Student: Here is the target, a ferritin from Actinomycetes, possibly one domain of it: MTAGLTRPRHATRRLESDRARAAASGGLQANLQAALVDLIELELQAKHAHWNVVGADFKAVHELLDTVVDTARSGGDTIAERMRALQAVPDGRSTTVASATHLPPMTAGPAQAGETARTVAGRIATAVGTLRAIRDAVDAEDPSTTDLLHGLVIDLEKDLWMLAAAAQ
And here is the 69-residue minibinder we start from: DVERVRRAIDSGAPLDEIVRLVVEAYRSNARRRAAGEDPDVVDAVERALEELSDRYDQLAIDAWFERRQ

Computed backbone of the complex, before any changes:
Amino acid sequence: MTAGLTRPRHATRRLESDRARAAASGGLQANLQAALVDLIELELQAKHAHWNVVGADFKAVHELLDTVVDTARSGGDTIAERMRALQAVPDGRSTTVASATHLPPMTAGPAQAGETARTVAGRIATAVGTLRAIRDAVDAEDPSTTDLLHGLVIDLEKDLWMLAAAAQ
Amino acid sequence: DVERVRRAIDSGAPLDEIVRLVVEAYRSNARRRAAGEDPDVVDAVERALEELSDRYDQLAIDAWFERRQ
């Protein structure tokens, strides 16, 4: 043993280590759940928009919306599986999502491509806002989860930029 | 509820406050529909919130561009 032997006795970290590594706090669970429900809702809203878009620039917006669906779905899966790894419990039930999401509901029925692109870009911006609002608290407890949030923000902002450009 | 959203937008309130008010207004209106309130009134509130949606969506996009500055 080195001079580091003056450190904690090497035999006695079993219970503290298990507790410290094992479970997300209630706050971390609540923050990741907030991210999860917004991503699930964003996927549904983007797919709804994808089905109902009409008019000029239809094809470009139609295809961009399916990219948003993929980004949101992948992001939701990443968050939910991270929650499980942290021994938190993801809740993706439709009634939970509808009651807890920060995203305003989509308008029913067909909508013009420019309007659709603007609406979904705004919904992405709201979802990114949720990720940013929870970021510092998540980082304080689990920096590795923050790395996941940063990656998702980058992917969502790319989608936002493309839709905002198409809305012009 | 609609008036509160409109005032928040007009006054330049933070985006997260505007979003909360919009979502609360939609949820309040959905509860009124489930309680059997006059569907014409409920529909009119929903249309008013949808008309404010373009303003809210543009604010959200604008806030994203400003953050890049």
């Amino acid at each position: 043993m080195t001079a580091g032997l003056t450190r904690p006795r090497h035999a006695t970290r079993r219970l503290e280590s298990d507790r410290a590594r094992a479970a997300a706090s209630g706050g971390l669970q609540a923050n990741l759940q907030a991210a999860l429900v917004d991503l699930i809702e964003l996927e549904l809203q983007a797919k709804h928009a994808h089905w109902n878009v009409v008019g000029a620039d239809f094809k470009a917006v139609h295809e961009l919306l399916d990219t948003v669906v993929d980004t949101a779905r992948s992001g939701g899966d990443t968050i939910a599986e991270r929650m499980r790894a942290l021994q938190a419990v993801p809740d993706g039930r439709s009634t939970t999502v509808a009651s807890a999401t920060h995203l305003p509901p989509m308008t029913a029925g067909p909508a013009q491509a420019g309007e659709t692109a603007r609406t979904v870009a705004g919904r992405i911006a709201t979802a990114v806002g949720t990720l940013r609002a929870i970021r510092d608290a998540v980082d304080a407890e689990d920096p590795s989860t923050t790395d996941l949030l940063h990656g998702l923000v980058i992917d969502l902002e790319k989608d936002l930029w493309m839709l905002a450009a198409a809305a012009q | 509820d609609v008036e509160r959203v409109r005032r928040a937008i007009d006054s330049g309130a933070p985006l997260d406050e505007i979003v909360r008010l919009v979502v609360e207004a939609y949820r309040s209106n959905a509860r009124r529909r489930a309680a059997g309130e006059d569907p014409d009134v409920v529909d009119a509130v929903e249309r008013a919130l949808e008309e404010l949606s373009d303003r809210y969506d543009q604010l959200a996009i604008d806030a994203w561009f400003e953050r890049r500055q």
What is this target, and where does the binder sit on it?

Tutor: Ferritins are proteins that store iron. The modelled site combines helix surfaces with a loop. The loop, T101 to T107, offers prolines P104 and P105. Beside it lie a helix end at A98, S99 and A100, a helix carrying R118, T119, G122, R123 and T126, and another with E157, L160, W161 and A164. So the target shows greasy patches, exposed backbone and several positive charges.

The binder answers with its helices 2 and 3. On helix 2, V22, V23 and Y26 lie against the prolines, and R27 hydrogen-bonds to the backbone of target residues A98, S99 and T101. On helix 3, D57 forms a salt bridge with the target's R123, D54 forms one with its R118, and W64 packs against E157, L160 and W161. Structures and outcomes alike are computed, not measured: each verdict on binding is a forecast that rests on scoring a modelled interface.

Student: Start with Q69L, at the very end of the binder, in a loop after helix 3. What does that mutation do?

Tutor: It is predicted to bind better, so L69 is carried forward. The contacts don't explain why: neither the glutamine nor the leucine holds a steady contact with the target. The gain is real by the score, but its cause stays open.

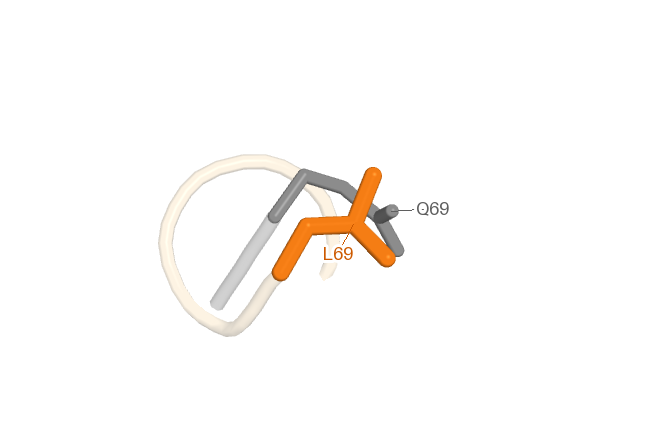
Close-up of Q69L, with the old side chain in gray and the new one in orange; no target residue is close enough to be drawn. Here and below, any dashes link polar atoms that lie close in one sampled model; only those that persist from model to model count as bonds in the text.

Student: Next is a double mutant, R27M/Q58N. R27 is on helix 2 and Q58 on helix 3. How does it fare?

Tutor: Far worse, by the prediction, and the best design so far is unchanged. Before the mutations, R27 hydrogen-bonds to the backbone of the target's A98, S99 and T101, while Q58 hydrogen-bonds to its R118. With both replaced, the model no longer places the binder at the site with confidence. Methionine can't hydrogen-bond through its side chain as arginine does, which may matter here, but the pair doesn't show which mutation does the damage.

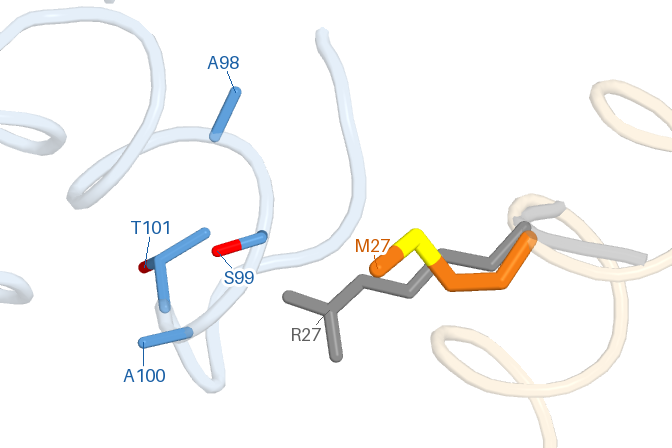
Close-up of R27M, laid onto the earlier design's pose, with target residues A98, S99, A100 and T101.

Student: Then take position 27 alone: R27I. What happens?

Tutor: This mutant is also far inferior by the score, and R27 stays. Here the loss belongs to a single mutation. Isoleucine is nonpolar, so it can't replace the arginine's hydrogen bonds to the target's backbone, and that is the likely reason. Again the model gives no trustworthy placement, so there are no new contacts to read.

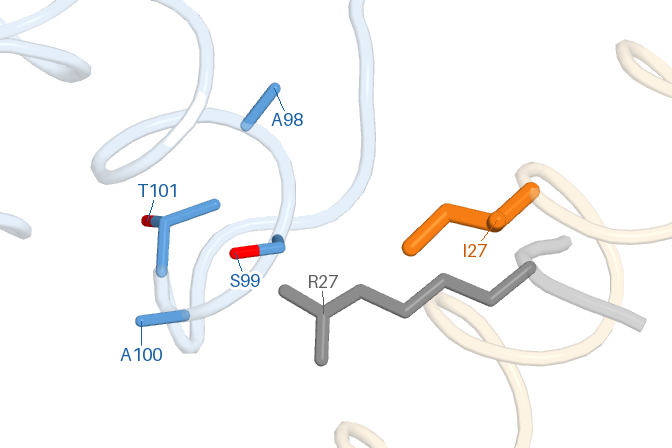
Close-up of R27I, with target residues A98, S99, A100 and T101.

Student: V19 is also on helix 2, packed against the target's P104. What about V19L?

Tutor: There is no real change in predicted binding, and V19 is kept. L19 still packs on P104 and also reaches T126. Elsewhere, Y56 loses its packing on P104, and D57 shifts from R118 and T119 towards G122. The larger greasy side chain suits the proline about as well as the smaller one, and the extra contact brings no visible gain, perhaps because others are lost.

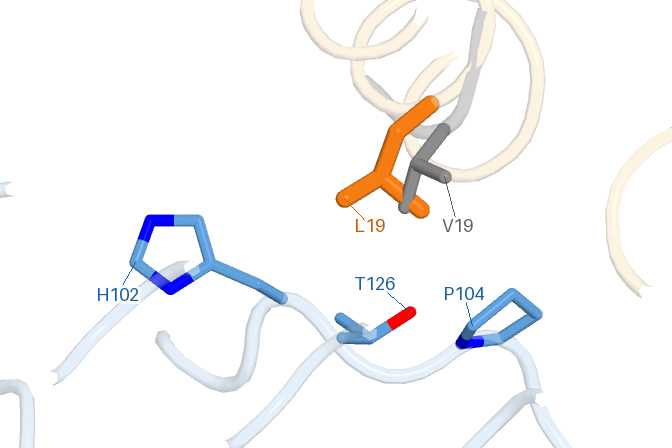
Close-up of V19L, with target residues H102, P104 and T126.

Student: Now helix 3. D57 packs on the target's R118 and T119 and pairs with its R123. What does D57Y do?

Tutor: It is predicted to bind far worse, so the aspartate stays. Tyrosine is bulky and carries no negative charge, so the salt bridge with R123 can't form. That loss is a plausible cause, though the mutant has no reliable modelled pose to confirm it.

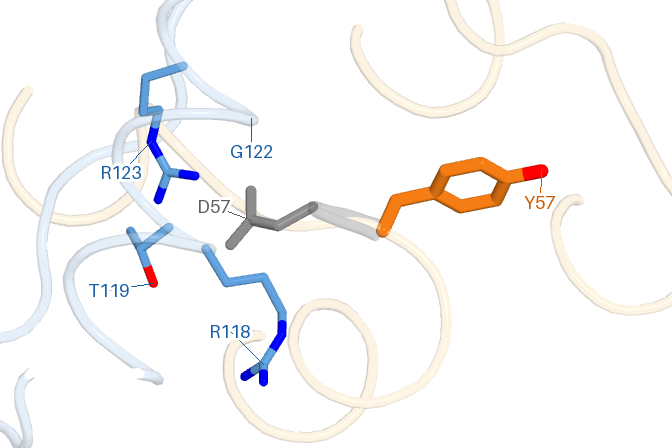
Close-up of D57Y, laid onto the earlier design's pose, with target residues R118, T119, G122 and R123.

Student: And Y26H/D57M, which changes the tyrosine packed on P105 as well as that aspartate?

Tutor: The double mutant is far inferior by the score and is not carried forward. Methionine removes the charge facing R123, just as tyrosine does, so D57M is a reasonable suspect. Still, the two mutations arrive together, and this result can't say what Y26H does by itself. The placement on the target is once more uncertain.

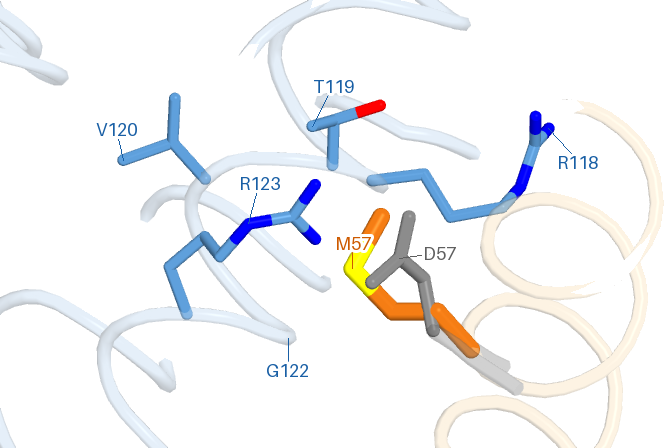
Close-up of D57M, laid onto the earlier design's pose, with target residues R118, T119, V120, G122 and R123.

Student: Glutamine is polar and closer in shape to aspartate. Does D57Q hold up?

Tutor: No, predicted binding is far worse again, and D57 remains. Glutamine is polar but neutral, so it can't form the salt bridge with the target's R123. Polarity alone doesn't seem to be enough here. As before, the model settles on no dependable pose.

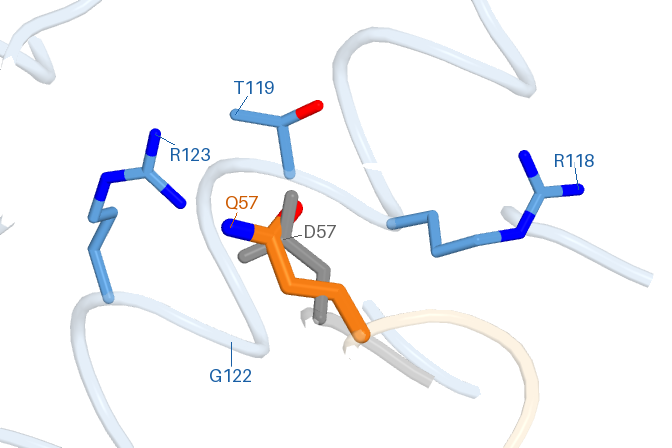
Close-up of D57Q, laid onto the earlier design's pose, with target residues R118, T119, G122 and R123.

Student: Then D57E should be informative, since it keeps the negative charge.

Tutor: It is, and the mutant is still predicted to bind far worse, so the best design so far stands. Glutamate has aspartate's charge on a side chain one carbon longer. The likely reading is that this spot needs the shorter side chain as well as the charge. With no confident placement, the model can't show how the longer one fails.

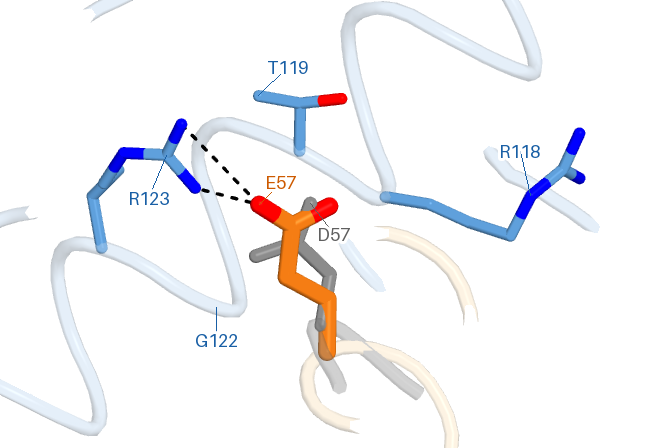
Close-up of D57E, with target residues R118, T119, G122 and R123.

Student: Back to helix 2 with Y26F/S28A. Y26 packs on the target's P105, while S28 has no steady contact. What is the verdict?

Tutor: The mutant scores about level with the best design so far, which is kept. F26 still packs on P105, and A28 touches the target no more than S28 does. This suggests the aromatic ring matters more at position 26 than tyrosine's hydroxyl, although the two mutations are tested together. Around them, D57 moves from R118 and T119 to G122, and Y56 trades its packing on P104 for a hydrogen bond to T126. D54 also gains a hydrogen bond to R118 through its own backbone.

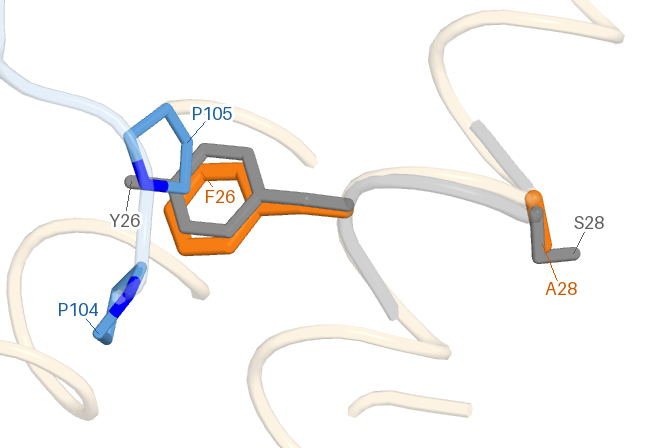
Close-up of Y26F/S28A, with target residues P104 and P105.

Student: What about Y56W/Q58I on helix 3? Y56 packs on P104, and Q58 hydrogen-bonds to R118.

Tutor: It is predicted to bind far worse, and neither mutation is carried forward. Tryptophan is larger than tyrosine, and isoleucine can't keep Q58's hydrogen bond to the target's R118. Either change could hurt, and the pair doesn't separate them. The modelled placement is lost here too.

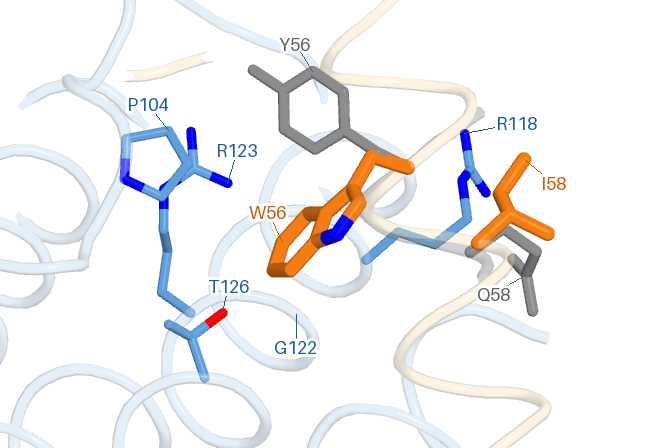
Close-up of Y56W/Q58I, with target residues P104, R118, G122, R123 and T126.

Student: Y26H comes up again, this time as Y26H/D54A. D54 forms a salt bridge with the target's R118 but also sits near its E115. What now?

Tutor: This mutant is superior by the score and becomes the best design so far, so H26 and A54 join L69. H26 keeps the packing on P105. A54 has no steady contact: it gives up the attraction to R118 but also the repulsion from E115, two like charges. Relief from that repulsion may help, but the gain belongs to the pair. Nearby, Y56 now hydrogen-bonds to T126 instead of packing on P104, and D57 and I61 both pack on G122. The result also shows that Y26H is tolerated in this combination.

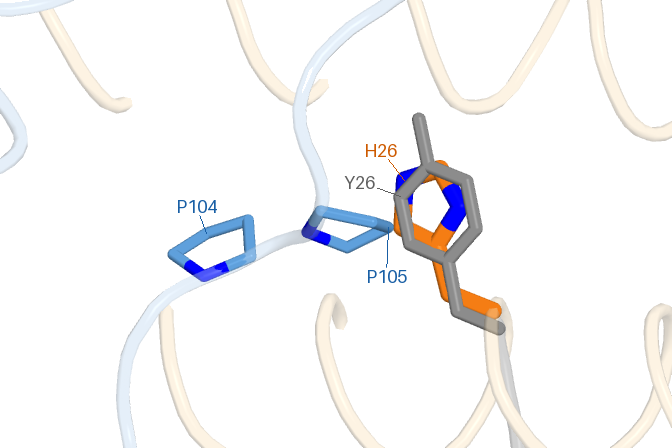
Close-up of Y26H, with target residues P104 and P105.

Student: So Y56 now holds T126. What if Y56A removes that side chain?

Tutor: The mutant is predicted to bind worse, and Y56 stays. Alanine is too small and nonpolar to replace the hydrogen bond to the target's T126, which probably accounts for much of the loss. I61 also loses its contact with G122. The binder still has a modelled place at the site, so this is a plain setback, not a collapse.

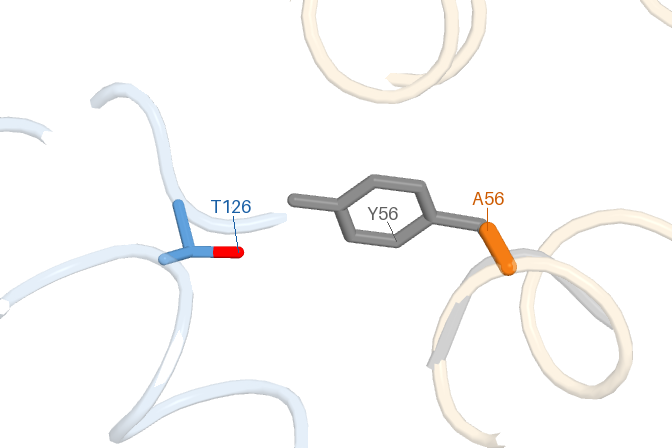
Close-up of Y56A, with target residue T126.

Student: Further along helix 3, F65 packs on the target's A164. How does F65L do?

Tutor: Predicted binding is about the same, and F65 is kept. L65 no longer makes steady contact with A164, yet the score barely moves. The likely inference is that this contact contributes little.

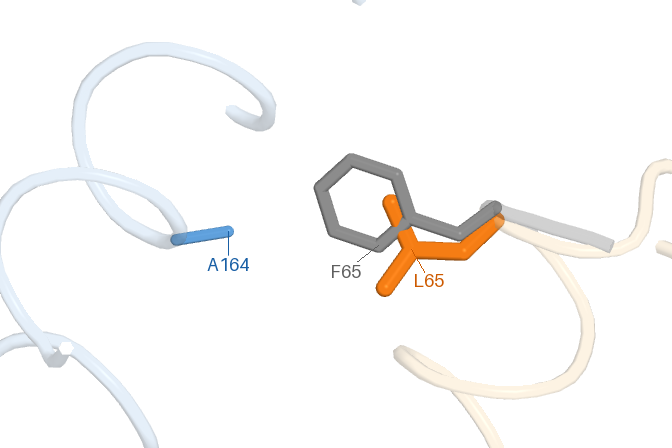
Close-up of F65L, with target residue A164.

Student: R27Y/E50D puts an aromatic at position 27 and shortens E50, which packs on the loop residue T107. What is the outcome?

Tutor: It is inferior by the score, so both original residues stay. Y27 still packs on S99 but makes none of the arginine's hydrogen bonds to the target's backbone, and D50 has only a marginal contact with T107. Further off, R68 loses its salt bridge with E157, while L69 gains packing on A125. Losing the arginine's bonds is a likely contributor, but E50D could share the blame.

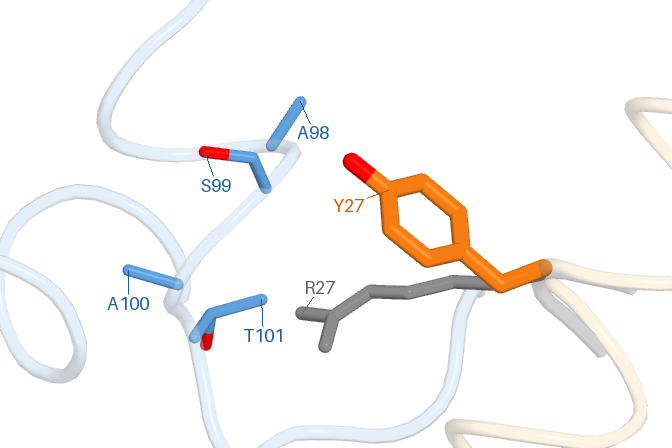
Close-up of R27Y, with target residues A98, S99, A100 and T101.

Student: D16 is on helix 2, without a steady contact. Does D16S matter?

Tutor: Hardly: the two designs are predicted to bind about equally, and D16 is retained. Neither the aspartate nor the serine makes a steady contact with the target, which fits the flat result.

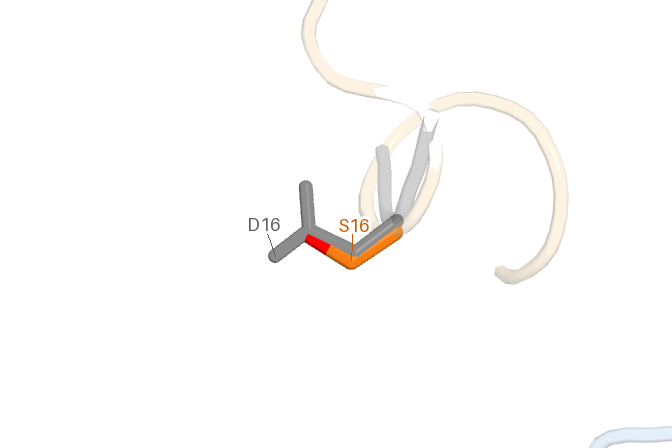
Close-up of D16S; no target residue is close enough to be drawn.

Student: And R27L, by itself?

Tutor: Predicted binding is far worse, and the arginine stays. This time the model shows the new side chain, and L27 has no steady contact at all. The hydrogen bonds to A98, S99 and T101 are gone, as expected for a nonpolar residue. V23 also loses its packing on P104, though Y56 regains some there.

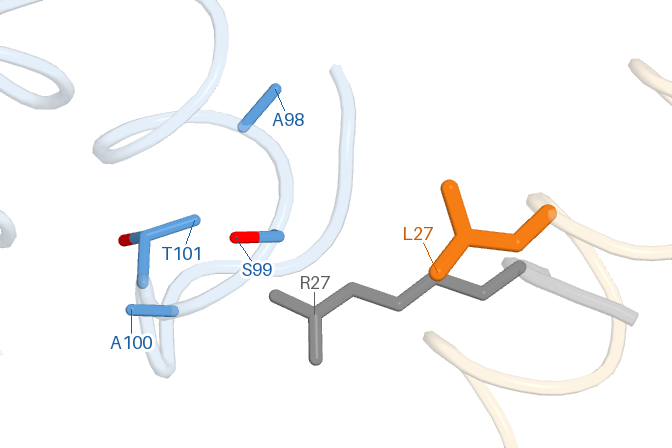
Close-up of R27L, with target residues A98, S99, A100 and T101.

Student: Which design comes out on top?

Tutor: The one carrying Q69L, Y26H and D54A, which is predicted to bind far better than the starting design. Its sequence is: DVERVRRAIDSGAPLDEIVRLVVEAHRSNARRRAAGEDPDVVDAVERALEELSARYDQLAIDAWFERRL

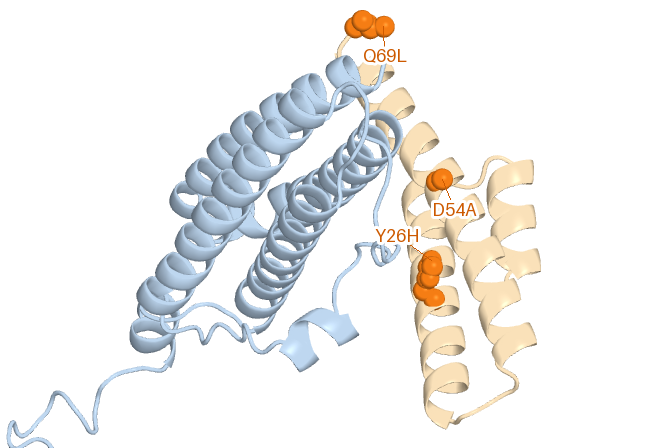
The whole final complex, with the target in pale blue, the binder in pale orange and the side chains that differ from the start as orange spheres.

Student: So what does this target want from a binder?

Tutor: The predictions favor two polar anchors above all. Position 27 wants arginine, to hydrogen-bond to the backbone at A98, S99 and T101: isoleucine and leucine each fail badly alone, and methionine and tyrosine do no better in pairs. Position 57 wants aspartate, facing R123: tyrosine, glutamine and even glutamate fail alone, so avoid changing either its charge or its length.

Around P104 and P105, the site favors greasy or aromatic side chains and allows some choice. Valine or leucine serves at 19, and tyrosine, phenylalanine or histidine can pack at 26, though the last two are judged only alongside other mutations. Position 56 is best left as tyrosine, since alanine weakens predicted binding; tryptophan is tested only together with Q58I.

Position 65 accepts phenylalanine or leucine. W64 and R68 make modelled contacts with E157, but neither is mutated here, so their importance is untested. Be wary of placing a negative charge near E115: losing D54 goes with a gain, though Y26H shares the credit. And Q69L is a reminder that a predicted improvement can come without a contact to explain it.